# Editing a minibinder against a WXG100 family protein

The target is a WXG100 family type VII secretion target from Lachnospiraceae.

Target sequence: MSRIDIDLQRALRQADQIDGLAGQLEKLAGNRLGTSLQNLSAGWKGESAGLYCEKGNRLAGNMAQTARNMKVTAENIRIAARRIYNAEKKAEELAKKRTYGGN

Starting binder sequence: MTIDEEKEELKRYAQKAKRQVEDLIKEVHELFPPPDKKGREGAKAFLKVLKKLLKVLERVIELLDRY

The predicted pose of the binder on its target:
Amino acid sequence: MSRIDIDLQRALRQADQIDGLAGQLEKLAGNRLGTSLQNLSAGWKGESAGLYCEKGNRLAGNMAQTARNMKVTAENIRIAARRIYNAEKKAEELAKKRTYGGN
Amino acid sequence: MTIDEEKEELKRYAQKAKRQVEDLIKEVHELFPPPDKKGREGAKAFLKVLKKLLKVLERVIELLDRY
């Protein structure tokens, strides 16, 4: 397996890792934080509970937005990695032709 | 778009993504210390995922710097 093949595999794996982490972030923002905020507001009284829940909701929204951005980033990594791979393979092919010509 | 322009655009995306993760980590810390145990445990779960994401993004940037 060539170095270019190894680096492509690494980039694709990193993109998959980003997708997986983005999914975990969405679940934490939607399920865990939402449930915790509901339970907290039921048992916590006063204005400080309201402020905490407002911050929690803002955090959940920002996490969802970041998860969407991470999925876009992962796809861009895949596209760029494949284009870089193809360019490196083309350069290797041209280098073989140079060997035949001695120039 | 050239390969060099593609690399720079991807690096810019990855750096922007990294900043967004860093801002989320800061926002989680602003949410803490909360008055309750459930809130503190929730922050730990969020931080664990965010820190892993930051490391993967750093690895992408390092890989791009090789090319």

All structures and binding outcomes here come from a model, and none has been measured.

## Trial 1: L31F+Y67M

Binder L31, in helix 1, rests against target Y52 and K55. The binder's terminal Y67 hydrogen-bonds to target D7 and touches I84 and E88. The pair comes out ahead in the prediction and becomes the working design. F31 extends its reach to target L33, G56 and L59, while M67 stays on D7 and I84 without the hydrogen bond. The ring may fill its patch better, but either edit could be responsible.

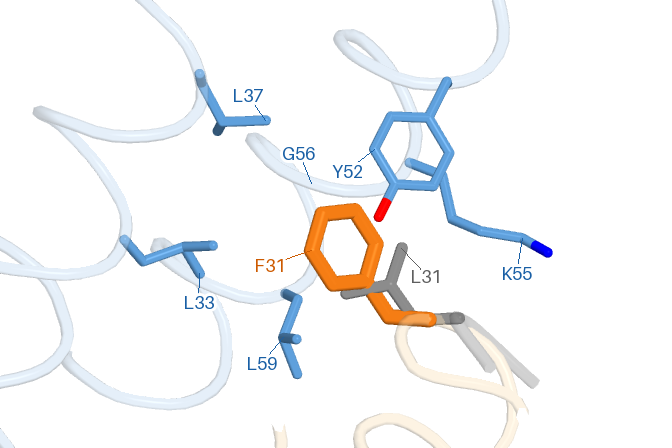
L31F with target L33, Y52, K55 and L59, showing the old side chain in gray, the new in orange and target residues in blue. Dashes in these pictures mark polar contacts in a single prediction; the text counts only contacts that most of the models share.

## Trial 2: V60T+R66S

In binder helix 2, V60 touches target Q14 and I77, and R66 forms a salt bridge with target D7 near the like charges of R3 and R10. The prediction is essentially unchanged, so the working design stays. T60 adds hydrogen bonding to target Q14, while S66 makes no lasting contact. Removing the arginine may give up attraction and repulsion in similar measure.

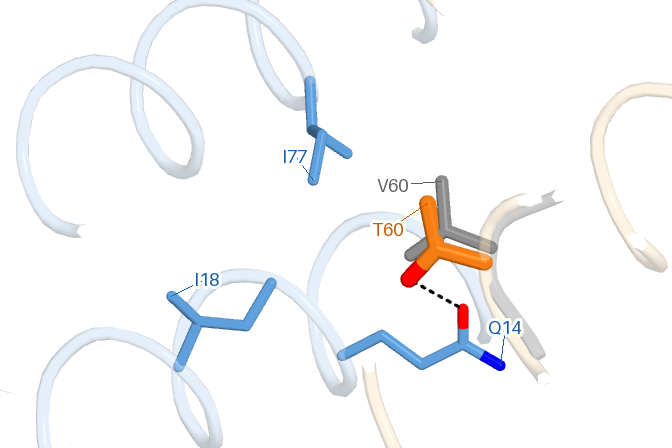
V60T with target Q14, I18 and I77.

## Trial 3: I3K+V60T

Binder I3, at the start of helix 1, lies against target I84 and A87, and V60 against target Q14 and I77. This variant comes out level and is set aside. K3 forms a salt bridge with target E88, and T60 again hydrogen-bonds to Q14. These polar bonds may only repay the cost of taking their partners out of water.

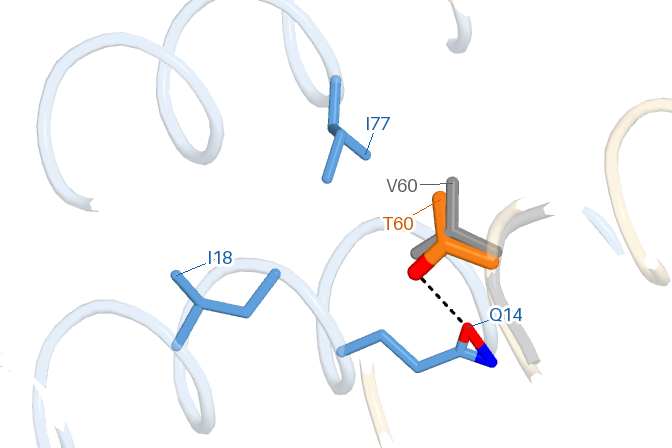
V60T beside target Q14, I18 and I77.

## Trial 4: A17R+G42L

Binder A17, midway along helix 1, touches target M70, while G42 in helix 2 has no stable partner. The prediction puts the pair ahead, and both edits join the working design. R17 lies along target N69 and M70, L42 meets target R32 and L33, and binder Q20 gains a hydrogen bond to target T66. Longer side chains probably cover unused surface, and replacing glycine may steady the helix, though the credit cannot be divided.

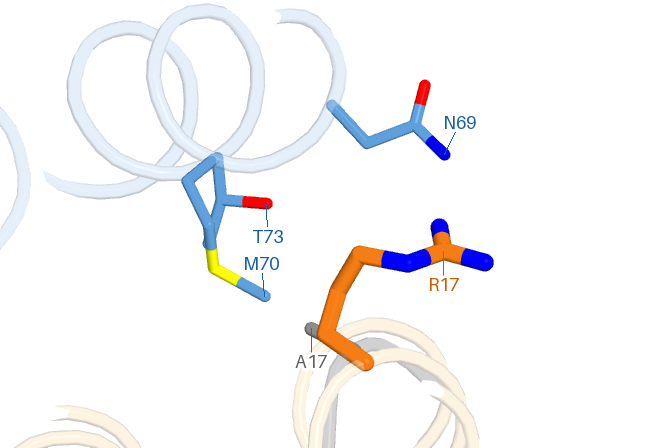
A17R with target N69, M70 and T73.

## Trial 5: L42M+K52R

Binder L42 sits against target R32 and L33, and K52, further along helix 2, against target L21. The result is a tie in the prediction, and neither edit is kept. M42 and R52 have the same partners as before, presumably because each preserves the character of the residue it replaces.

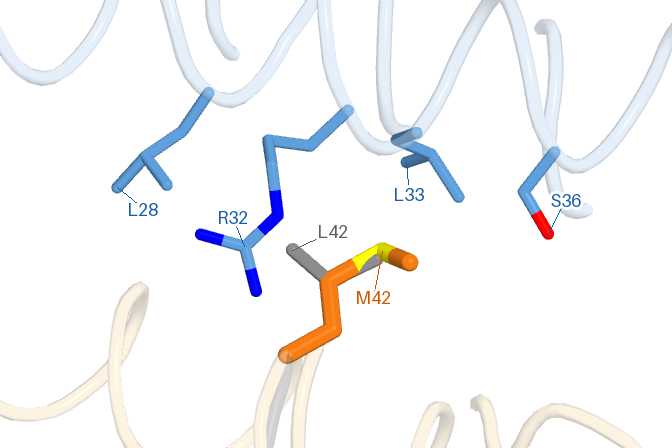
L42M with target L28, R32, L33 and S36.

## Trial 6: F31Q+F46M

Binder F31 now covers target Y52, K55, G56 and L59, while F46 in helix 2 nestles among target L25, L28, A29, L33 and M63. The variant comes out about even and is not adopted. Q31 only grazes target K55, and M46 touches L28, L59 and M63. Binder V28 and P35 pick up target L59 and Y52 respectively, which may offset the loss of the rings.

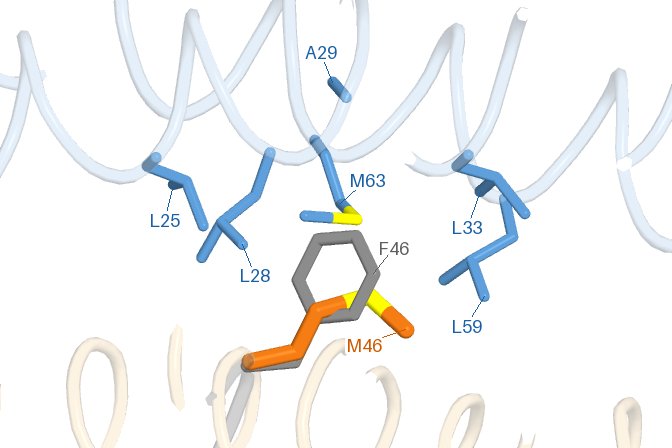
F46M among target L25, L28, L33, L59 and M63.

## Trial 7: L24A+R59L

Binder L24, in helix 1, contacts target N62, M63 and T66, while R59 in helix 2 just brushes target Q14. The prediction hardly moves, and the working design stands. A24 retains only target M63, L59 remains peripheral, and binder E6 loses its salt bridge to target R83. Neither that bridge nor the full bulk of leucine at binder position 24 seems essential.

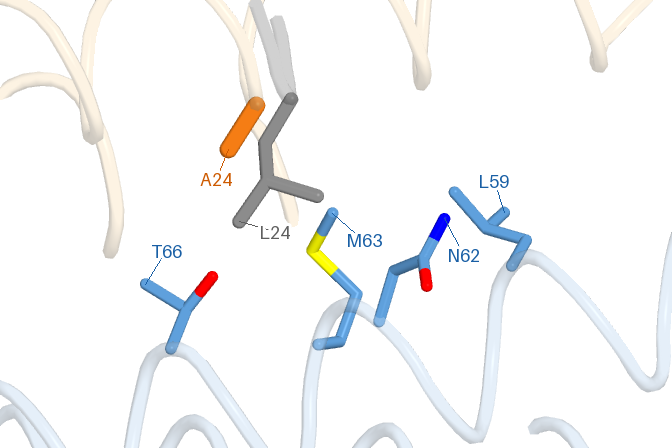
L24A with target L59, N62, M63 and T66.

## Trial 8: L10M+V49N

Binder L10 in helix 1 touches target N76 and I77, and V49 in helix 2 touches target L21, Q24 and L25. The pair finishes level and is dropped. M10 additionally reaches target A80, while N49 stays against L25 and hydrogen-bonds to the backbone of L21. That bond may compensate for the hydrophobic contact given up.

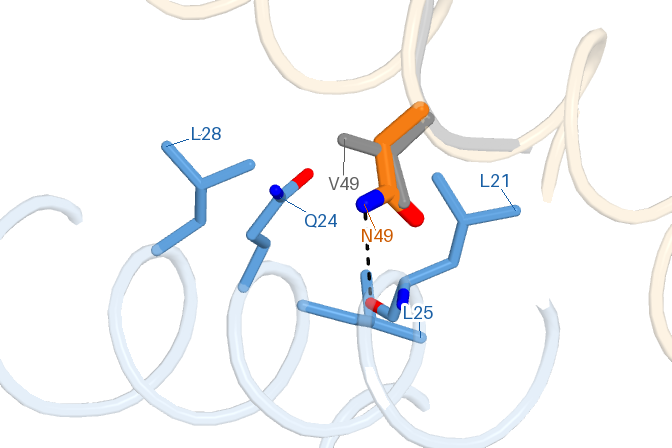
V49N with target L21, Q24, L25 and L28.

## Trial 9: E27S+R66S

Binder E27, in helix 1, leans on target L59 and hydrogen-bonds to N62, while R66 pairs with target D7. The variant comes out neither ahead nor behind, so nothing carries forward. S27 only skims target L59, and S66 target R3. The lost polar interactions probably contribute little on balance.

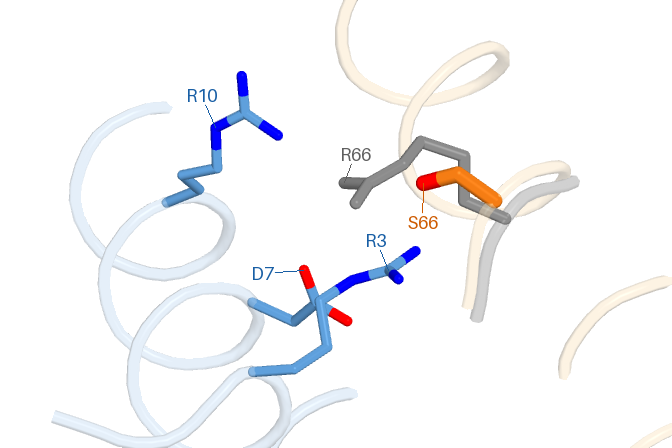
R66S with target R3, D7 and R10.

## Trial 10: E27A+L53F

Binder E27 meets target L59 and N62, and L53, in the middle of helix 2, sits among target I18, L21 and M70. The prediction is much the same, leaving the working design in place. A27 nearly loses contact, while F53 adds target A22 and L25. There appears to be room for a ring here, with no evident reward for it.

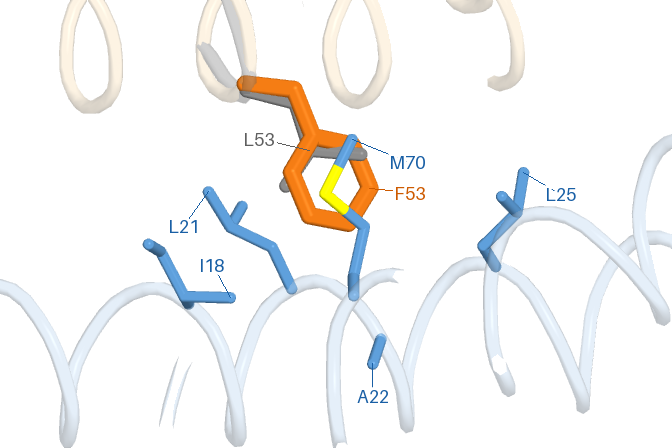
L53F among target I18, L21, A22, L25 and M70.

## Trial 11: L50Y+L63M

In binder helix 2, L50 contacts target L25 and M63, and L63 contacts target D7, R10 and A11. This pair comes out far behind in the prediction and is discarded. Y50 keeps the same partners, the new methionine loses target D7, and binder Q20 lets go of target T66. These shifts hardly explain so large a drop. A bulky, hydroxyl-bearing ring may fit poorly between hydrophobic residues, but the tyrosine is not tested alone.

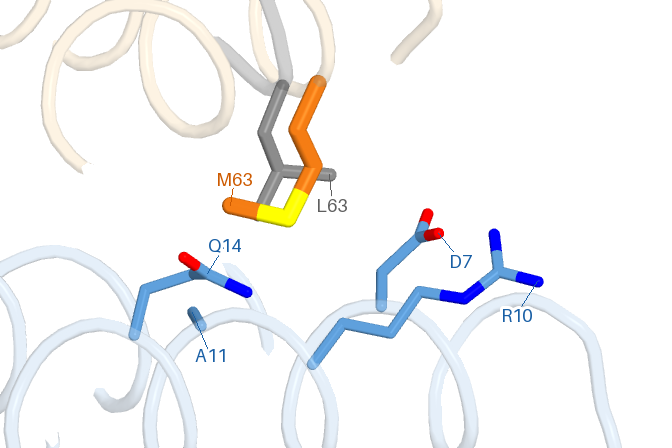
L63M with target D7, R10, A11 and Q14.

## Trial 12: E6M+L10Y

Binder E6, early in helix 1, touches target A80 and forms a salt bridge with R83, while L10 lies on target N76 and I77. The variant falls behind in the prediction and is not kept. M6 touches R83 without charge pairing, and Y10 leaves target I77 for A80 and a hydrogen bond to R83. Since the bridge disappears harmlessly in trial 7, poor fit of the tyrosine is a plausible cause, though both edits may contribute.

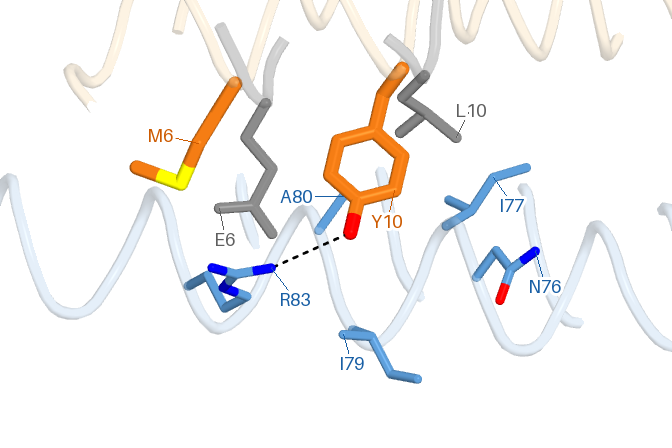
E6M+L10Y with target N76, I77, A80 and R83.

## Trial 13: E6D+R66Q

Binder E6 and R66 form salt bridges with target R83 and D7 respectively. The edited design ties with the working design, which is retained. D6 preserves its bridge but loses target A80, and Q66 only brushes target R3 and R10. As with serine, a neutral residue at binder position 66 seems to cost little.

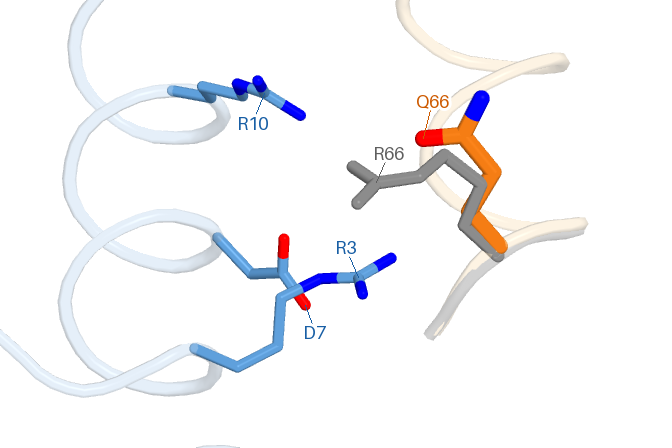
R66Q with target R3, D7 and R10.

## Trial 14: K7P+A45T

Binder K7 in helix 1 touches target I84, and A45 in helix 2 touches target L28. The prediction places the pair behind, and it is dropped. Both new residues keep those partners, but binder I3 loses target I84 and binder L50 loses target M63. The cause may lie in the backbone, since proline interrupts helical hydrogen bonding and threonine favors helices less than alanine does.

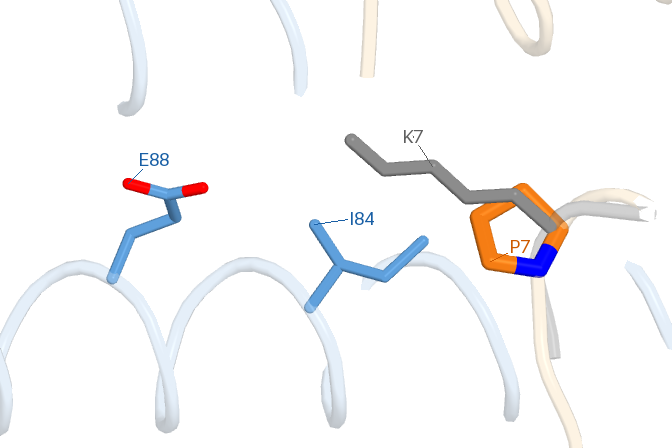
K7P with target I84 and E88.

## Trial 15: Q20Y+F31L

Binder Q20, in helix 1, hydrogen-bonds to target T66 and N69, and F31 covers target Y52, K55, G56 and L59. The variant comes out behind, so the working design holds. Y20 only grazes target N69, whereas L31 keeps all the ring's partners. With glutamine tolerated at position 31 in trial 6, suspicion falls on the tyrosine, although this pair cannot establish it.

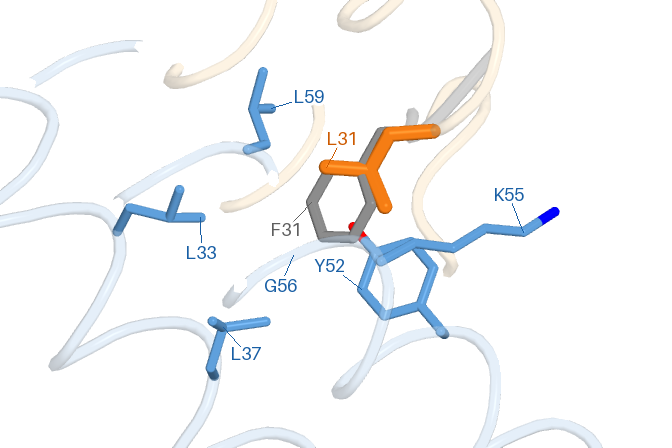
F31L with target Y52, K55, G56 and L59.

## Trial 16: Y13T+E27V

In binder helix 1, Y13 rests on target T73, and E27 meets target L59 and N62. The prediction shows no real change, and the edits are left out. T13 scarcely reaches T73, V27 keeps L59, and binder R17 gains a hydrogen bond to target T73. Binder Q20 loses its bonds to target T66 and N69, which suggests that their loss alone does not explain trial 15.

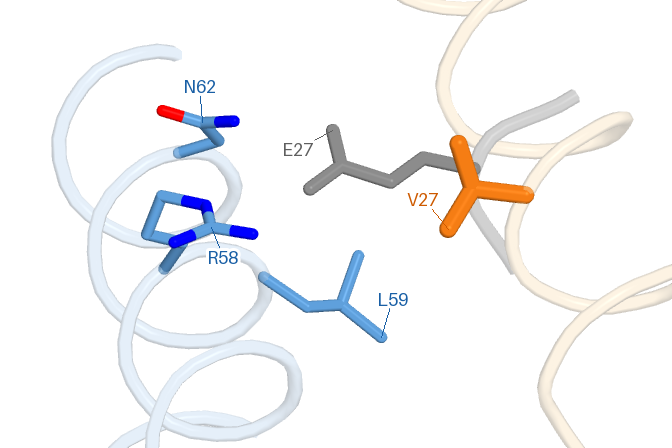
E27V with target R58, L59 and N62.

## Trial 17: F32P+R59F

Binder F32, in the loop between the helices, lightly touches target Y52 and L59, and R59 is equally marginal at target Q14. The pair comes out level and is not taken up. P32 meets target Y52 with a backbone hydrogen bond, and F59 lies against target R10 and Q14. A loop probably accommodates proline more readily than a helix does, while the added contacts bring no apparent benefit.

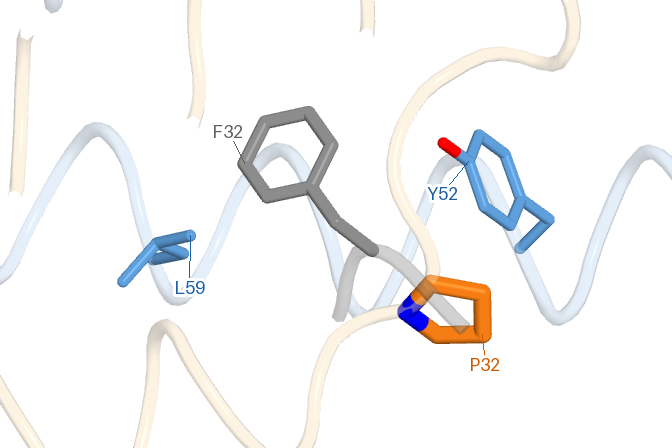
F32P with target Y52 and L59.

## Trial 18: R17V+L24W

Binder R17 lies along target N69 and M70, and L24 against target N62, M63 and T66. In the prediction this variant lands behind, and it is discarded. V17 keeps only M70, W24 adds target L59, and binder Q20, between them, loses its hydrogen bond to target N69. Tryptophan may crowd this stretch, or valine may cover too little and suit the helix poorly.

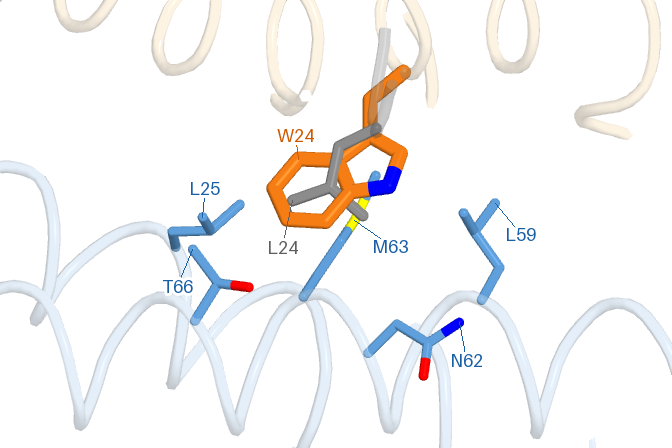
L24W with target L25, L59, N62, M63 and T66.

## Trial 19: F32Y+F46M

Binder F32 skims target Y52 and L59, while F46 sits among target L25, L28, A29, L33 and M63. The prediction is about even, and the working design is unchanged. Y32 has no persistent contact, and M46 settles on target L28, L59 and M63 as in trial 6. A flexible hydrophobic side chain seems an adequate substitute for the ring.

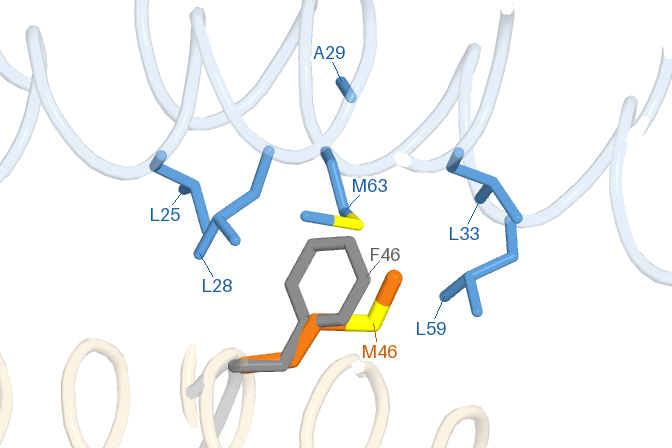
F46M with target L25, L28, L33, L59 and M63.

## The final design and what the target wants

The best design carries A17R+L31F+G42L+Y67M, from trials 1 and 4. It comes out far ahead of the start in the prediction, with a confidently modelled interface.

Final binder sequence: MTIDEEKEELKRYAQKRKRQVEDLIKEVHEFFPPPDKKGRELAKAFLKVLKKLLKVLERVIELLDRM

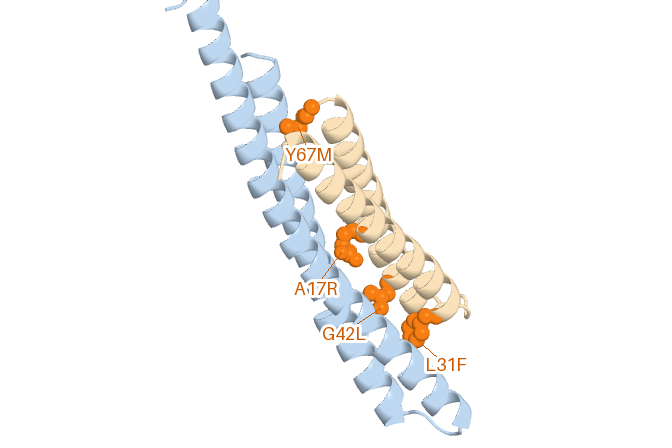
The final complex, with the target in pale blue, the binder in pale orange and side chains that differ from the start as orange spheres.

The predictions favor two intact helices presenting a long, mostly hydrophobic face. Binder F46, L50, L53 and L57 cover the target surface around I18, L21, L25, L28, M63 and M70, and binder L10 and V60 meet target I77. The gains come in pairs: phenylalanine at binder position 31 with methionine at 67, and arginine at 17 with leucine at 42. Methionine also appears acceptable at 10, 42 and 46, and the ring at 31 is not indispensable.

Extra polar bonds from binder positions 3, 49 and 60 bring no predicted advantage, and positions 27, 59 and 66 accept varied side chains. The predictions favor keeping leucine at 50 and 63, glutamine at 20, an acidic residue at 6 and alanine at 45. They argue against proline within helix 1, tryptophan at 24, tyrosine at 10 or 20, and above all L50Y+L63M. Each of these warnings rests on paired edits, so blame for any single residue remains an inference.